# Fitting a nanobody to a charged helical surface

How does a binder grip a surface where acidic and basic side chains crowd around small hydrophobic patches? Covering the patches is favorable, but stripping water from the neighboring charges has a cost. That is the problem posed by this site on a GntR family transcriptional regulator from Alphaproteobacteria.

The target sequence, possibly one domain of the protein, is: MSTRSLKNAGSDGDAHAWANPITKENLGDRAYLALREALMGGQLKPGEKLRLRPMSKRFGISATPMREAFLRLVSLDALALDARGTAMVPELTRAELIEIRNIRLDLEGRAAAAAAVNAPEAQIDALEAMHAQLSRAFEAGDHAQAIDLNTQFHLHLCRAGGMPILLEIVENLWVRCGPLLSHLYDGGNPFRDVHPHVTVIEGLRARDPDVTQRAICHDIEHGGQGLLRHAKAEAEAGARSAAR

The starting nanobody is: QVQLVESGGGLVQAGGSLRLSCAVSGRIDDTYALGWFRQAPGKEREFVATILVLSGYPLYADSVKGRFTISRDTAKNMVFLQMNSLKIEDTALYYCAVRSFRNPGSSRNYEAYTYWGQGTQVTVSS

Predicted starting complex, target first:
């Protein structure tokens, strides 16, 4: 074991507090999974550069497995390479966010309908508990935890649909749009009345695929408005900077 | 045991409005939805609108969207159907129905509903 790995094992609560030292087995795979989770949960910001050597030190691994993890995420369009070959979190346009939203409506809606028919009660219980934790995190002002719980709710609902190919596609969409999730609550709570997750759980309990599908689609359409407002503001700021 | 009593039906000219009411008596601890269905002579019973008890989420048949509104008074255990811009095709016997969580299926499907009222007639004239 290298002394670099041990000296970097501390938790310091900085910009990459989510990254802890990794054991030696399957190092590229573990680095890939840790980065993937950070992207999905909004812990990496658009435009953020991920430099090979500092990130290798943070994970306590050599450059080879670290580069393999970066290139794997580049192949999935979750990271981009700049002109110098540095990995960076891409900036999604408003048009790309709208396309992702529309695909999510189709796929997450289909999964929700299937979950209403097929999900075991234990999975419905888990989704209900997850939403309760989300509500408490939001009420406490812990938006980072509320964002992560929202991601988990959608992905667990999709898993309950029993369509693993669909789930993989949806996960990849969440990885790509995840860095913008930090803006999910910029306008406060997007739902003044009952949160659509409550209606999703109602539909699941009653084995009502139509309601369950409509409720998750309502959540996607209205819950994501903060992301679209942020993307519009960035486009307007960019146009102003480009103006002569 | 649950009893449902509809009221507010009658004769109305096309373009007019009616408000149907349904009084729900008895207790159902596991009520999921309260719905309105209708049946014209010689036709099958068809979905009109439903409202979920916990969230208040409404569903409508495409033929009535924008013209009909379902609502509840939870304190009085009443469900209402406000029917505007009535058409001759809306002529039917209108039923109130209750669906429990124990009956799987779509809220649009009358087979998912357990308790029914006797109906109130709506007749739309030219």
């Amino acid at each position: 074991m290298s002394t670099r790995s041990l000296k970097n094992a501390g938790s310091d609560g900085d910009a990459h507090a989510w990254a802890n030292p990794i054991t030696k087995e399957n190092l590229g795979d573990r680095a890939y999974l840790a980065l993937r989770e950070a992207l999905m949960g909004g812990q990496l910001k658009p435009g953020e550069k991920l430099r090979l050597r500092p990130m290798s030190k943070r994970f306590g691994i050599s450059a080879t497995p670290m580069r393999e993890a970066f290139l794997r995420l580049v192949s999935l369009d979750a990271l981009a390479l700049d002109a110098r070959g540095t990995a960076m979190v891409p900036e999604l346009t408003r048009a790309e966010l709208i396309e992702i939203r529309n695909i999510r409506l189709d796929l997450e809606g289909r999964a929700a309908a299937a979950a209403a028919v097929n999900a075991p009660e234990a999975q419905i219980d888990a989704l209900e508990a997850m939403h309760a934790q989300l509500s408490r995190a939001f009420e406490a002002g812990d938006h980072a935890q509320a964002i992560d719980l929202n991601t988990q709710f959608h992905l667990h609902l999709c898993r309950a649909g029993g369509m693993p190919i669909l789930l993989e596609i949806v996960e990849n969409l969440w990885v790509r749009c995840g860095p913008l999730l930090s803006h999910l609550y910029d306008g406060g709570n997007p739902f003044r009345d009952v949160h659509p997750h409550v209606t999703v759980i109602e539909g699941l309990r009653a084995r009502d695929p139509d309601v369950t599908q409509r409720a998750i689609c309502h959540d996607i359409e209205h819950g994501g408005q903060g992301l679209l407002r942020h993307a519009k503001a960035e486009a307007e700021a960019g146009a102003r900077s480009a103006a002569r | 045991q649950v009893q449902l009593v509809e009221s507010g039906g009658g004769l109305v000219q096309a373009g007019g409005s009616l408000r149907l009411s349904c009084a729900v008596s008895g207790r159902i601890d596991d009520t999921y939805a309260l719905g309105w269905f209708r049946q014209a002579p010689g036709k099958e019973r068809e979905f009109v609108a439903t409202i979920l008890v916990l969230s208040g989420y409404p569903l409508y048949a495409d033929s009535v969207k924008g013209r009909f509104t379902i609502s509840r008074d939870t304190a009085k255990n009443m469900v209402f159907l406000q029917m505007n811009s009535l058409k001759i095709e809306d002529t039917a016997l209108y039923y109130c129905a209750v669906r429990s969580f124990r009956n799987p299926g779509s809220s649009r499907n009358y087979e998912a509903y357990t308790y029914w009222g006797q109906g109130t007639q709506v007749t739309v004239s030219s």

Every structure and binding effect described here comes from prediction, and none is an experimental finding. Residues are numbered sequentially along each chain, without an antibody numbering scheme. Each mutant is made from the current lead and compared with it.

## Around the target's E202 and D208

What happens with L to K at position 54, where the binder's CDR2 leucine rests against the target's E202 and hydrogen bonds to it through the backbone? Predicted affinity rises, and this mutant becomes the current lead. K54 makes the same contacts, so they do not explain the gain. A positive charge near the glutamate may help, although no salt bridge appears.

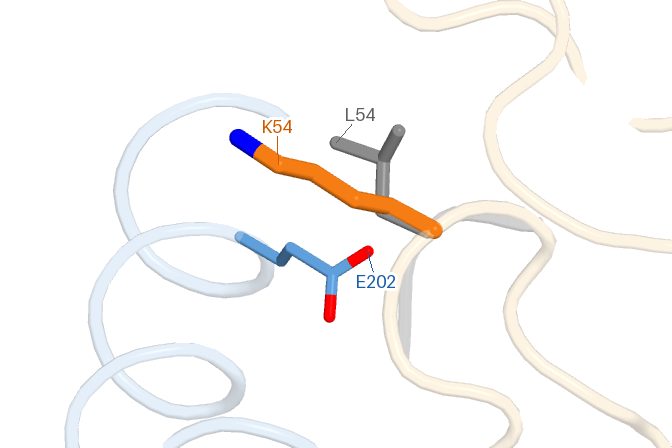
L to K at position 54 beside E202, with the old side chain gray, the new one orange and target residues blue. The close-ups each come from a single predicted structure, whose polar contacts are dashed; the description keeps to bonds found in a majority of the models.

What about combining L to Y at position 34, R to K at position 99 and Y to A at position 110? Only R99, in CDR3, has steady target contacts: a hydrogen bond to the A206 backbone and a salt bridge with D208. The modelled interaction gets stronger, and all three substitutions are carried forward.

K99 keeps the hydrogen bond without the salt bridge, while Y34 and A110 make no steady contact. The binder's S106 gains contacts with the target's P209 and D210, and K54 and S55 lose some with E202. The loops may settle differently, but no single substitution can be credited.

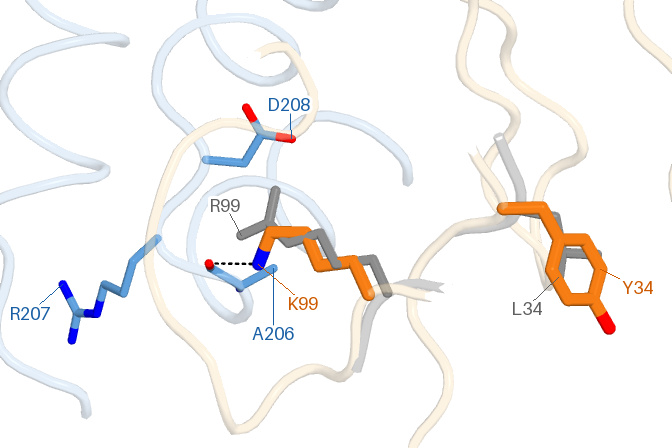
R to K at position 99 and L to Y at position 34, with the target's A206, R207 and D208.

## CDR2 against the helices

The binder's L52 lies against the target's E202 and V211, so how does L to Y at position 52 fare? It is inferior by the score, and leucine stays. Y52 additionally reaches A206 and hydrogen bonds to D208, but the binder's Y32 loses its own hold on D208 and E202. The new ring probably competes with a neighbor that already serves this spot.

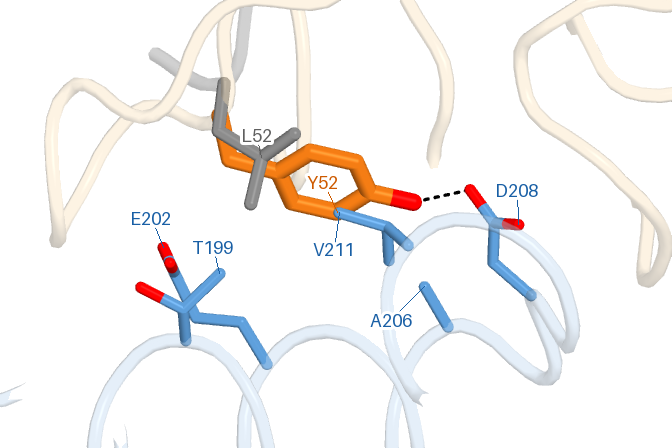
L to Y at position 52, with the target's T199, E202, A206, D208 and V211.

What does Y to F at position 57 do, removing the hydroxyl from a ring that leans on the target's T199 and R214? Predicted affinity rises, making this the current lead. F57 keeps both contacts and adds A215 and H218. Without a hydroxyl that needs water or a bonding partner, the ring can plausibly nestle closer to the helix.

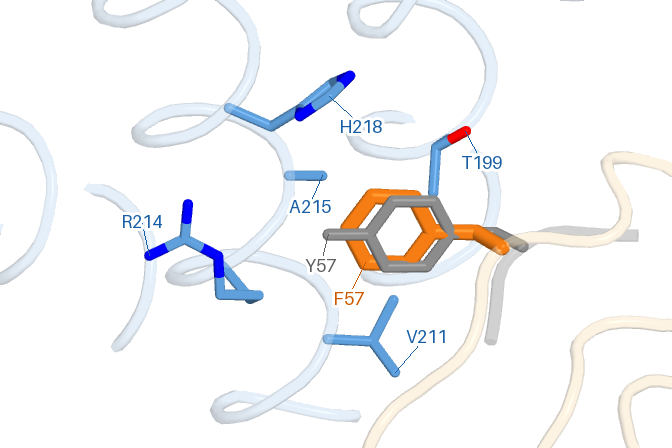
Y to F at position 57, with the target's T199, V211, R214, A215 and H218.

The binder's L59 now sits against the target's D210 and R214. What follows from L to K at position 59? The modelled interaction gets much weaker, and the substitution is dropped. K59 forms a salt bridge with D210 but gives up the leucine's packing, and CDR3 loses contacts with E202 and A206. One ion pair apparently cannot repay that loss, especially with the positive R214 nearby.

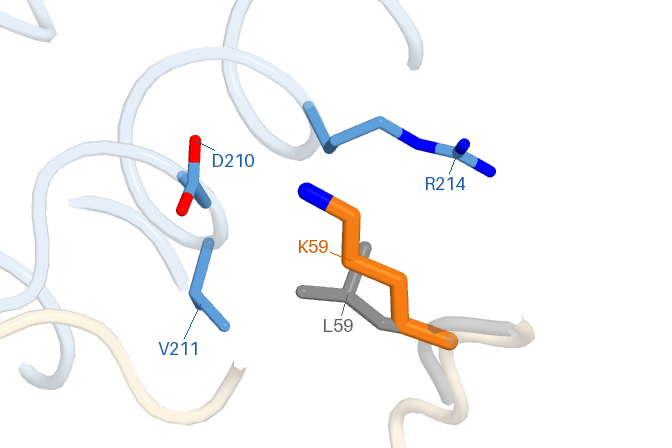
L to K at position 59, with the target's D210, V211 and R214.

How about S to V at position 55, where the binder's serine touches the target's V194 and hydrogen bonds to E202? Predicted affinity is essentially unchanged, so serine remains. V55 lies against V194 and T199, and the added nonpolar contact may offset the missing hydrogen bond.

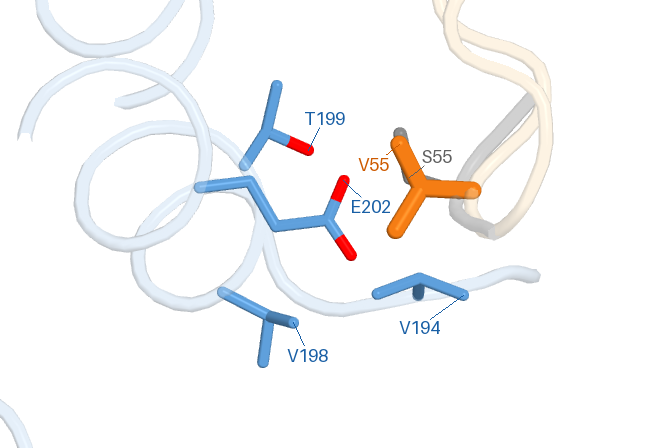
S to V at position 55, with the target's V194, V198, T199 and E202.

And S to A at position 55, which simply removes that serine's hydroxyl? Again the mutant is level by the score and is not kept. A55 touches the same target residues as valine, suggesting that several small side chains fit and that the hydrogen bond is replaceable.

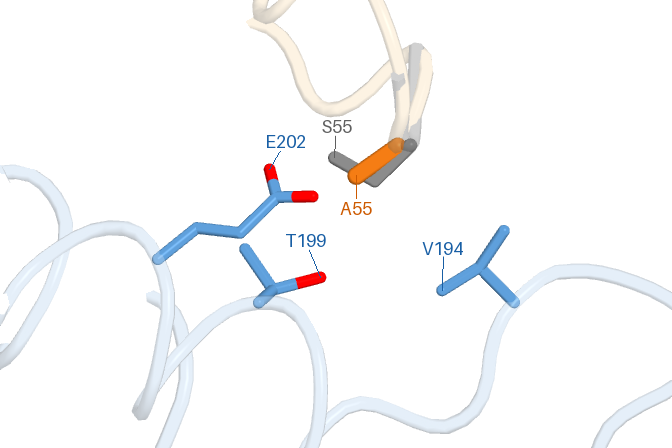
S to A at position 55, with the target's V194, T199 and E202.

## CDR3 along the turn between the helices

The binder's R108 rests on the target's D210. Where does R to W at position 108 lead? Predicted affinity falls, and arginine is retained. W108 still touches D210, so the likely difference is that a neutral ring cannot complement the aspartate's charge, even though the current lead shows no salt bridge there.

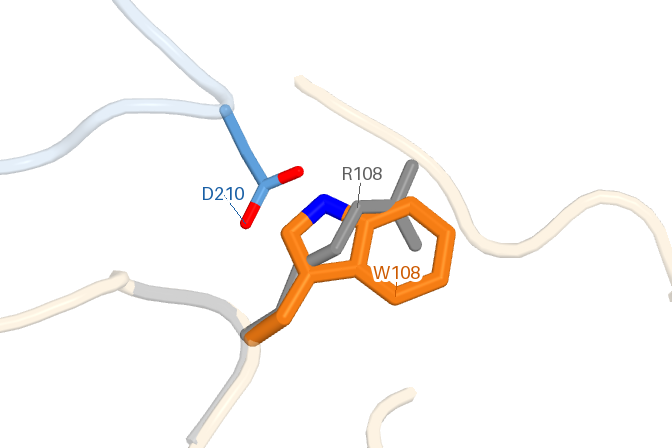
R to W at position 108, beside the target's D210.

What if that same arginine undergoes R to D at position 108? This mutant is far inferior by the score and is discarded. D108 puts a negative charge close to D210, while the binder's L59 loses contact with D210 and S106 with both P209 and D210. The order of positive, neutral and negative side chains fits an electrostatic explanation.

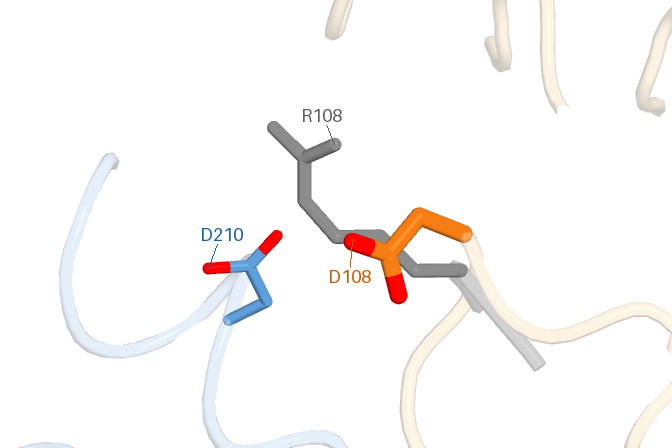
R to D at position 108, beside the target's D210.

The binder's K99 hydrogen bonds to the target's A206 backbone. What comes of returning to the original residue, K to R at position 99? The modelled interaction holds about steady, and lysine stays. R99 keeps that bond and restores the D208 salt bridge, to no clear benefit. This suggests that the earlier triple mutant owed its gain mainly to position 34, position 110 or both.

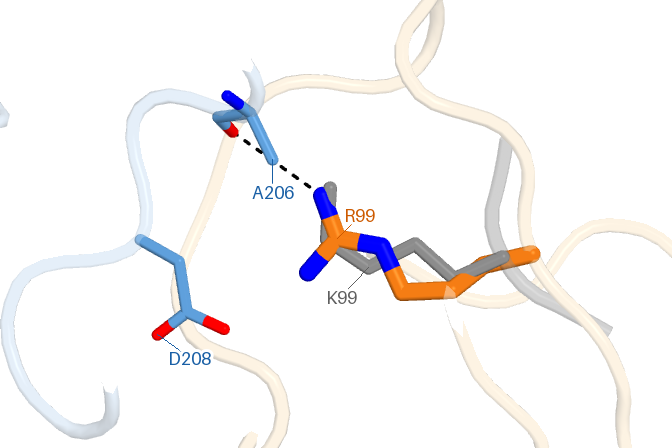
K to R at position 99, with the target's A206 and D208.

How does the interface respond to P to Y at position 104, where the binder's proline touches the target's R207? Predicted affinity hardly moves, so proline is kept. Y104 also lies on R207, while K99 loses its bond to A206. The larger ring finds no additional partner, which may be why it adds nothing.

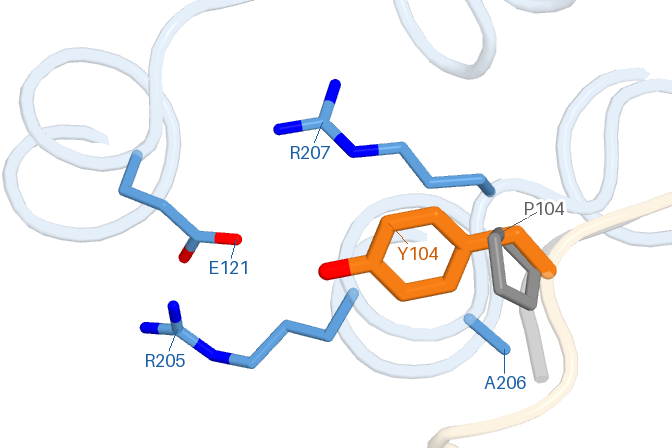
P to Y at position 104, with the target's E121, R205, A206 and R207.

## Across CDR2 and CDR3

What results from K to Y at position 54, F to D at position 57 and G to S at position 105 together? The binder's K54 touches E202, F57 covers T199, R214, A215 and H218, and G105 pairs its backbone with those of A206 and R207.

Predicted affinity falls sharply, and the lead is unchanged. The mutant cannot be placed reliably on the target, so its contacts are unknown. Swapping a well-packed ring for a carboxylate is a plausible cause, but the three effects cannot be separated.

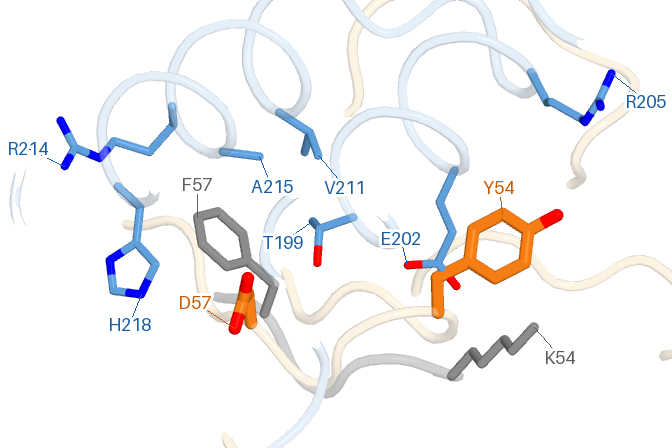
F to D at position 57 and K to Y at position 54, overlaid on the lead's pose, with the target's T199, E202, R205, V211, R214, A215 and H218.

What of L to M at position 52, the leucine touching the target's E202 and V211? The two designs are comparable by the score, and leucine remains. M52 touches only V211, while the binder's S55 gains a hydrogen bond to T199. A flexible aliphatic chain seems to fit where tyrosine crowds its neighbor.

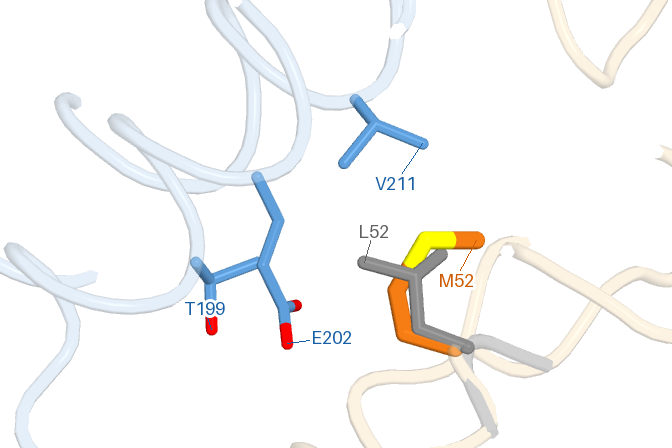
L to M at position 52, with the target's T199, E202 and V211.

What happens with G to D at position 105, given that glycine's backbone bonds to the target's A206 and R207? The modelled interaction is about as strong as before, and glycine stays. D105 keeps only the A206 bond, and the binder's Y32, K99 and F101 each lose a contact. The contacts do not explain why these losses cost so little.

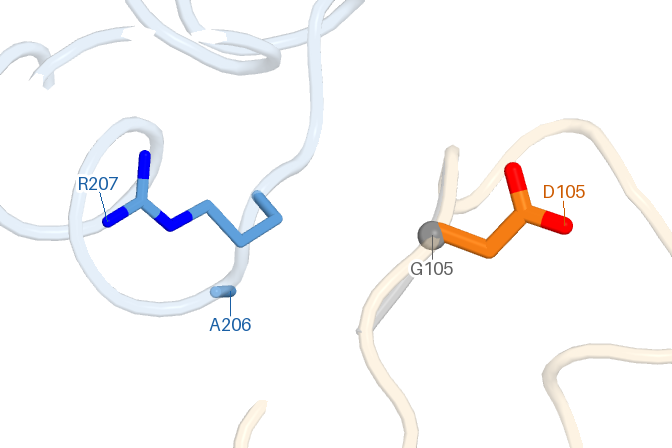
G to D at position 105, with the target's A206 and R207.

## What this target asks of a binder

The best design, far superior to the start by the score and with a confidently predicted interface, is: QVQLVESGGGLVQAGGSLRLSCAVSGRIDDTYAYGWFRQAPGKEREFVATILVKSGFPLYADSVKGRFTISRDTAKNMVFLQMNSLKIEDTALYYCAVKSFRNPGSSRNAEAYTYWGQGTQVTVSS

It carries L to Y at position 34, L to K at position 54, Y to F at position 57, R to K at position 99 and Y to A at position 110.

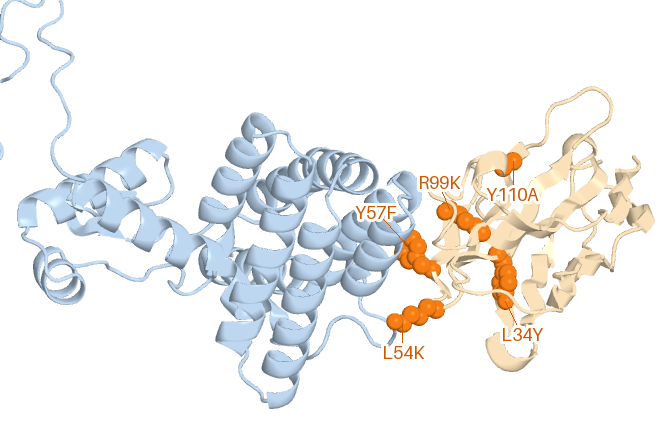
The final complex, with the target pale blue, the binder pale orange and side chains that differ from the start as orange spheres.

The predictions favor nonpolar packing on the helices: phenylalanine at binder position 57, leucine at 59, and leucine or methionine at 52. They favor positive side chains at 54 and 108, beside the target's E202 and D210. The binder's Y32, F101, S106 and S107 also carry the interface, though they are never varied.

There is more freedom at 55 for small residues, at 99 for either lysine or arginine, and at 104 and 105 for the single alternatives tried. The predictions argue against tyrosine at 52, lysine at 59, and tryptophan or especially aspartate at 108. On this surface, an extra hydrogen bond or salt bridge is a poor trade in the models when it displaces existing packing.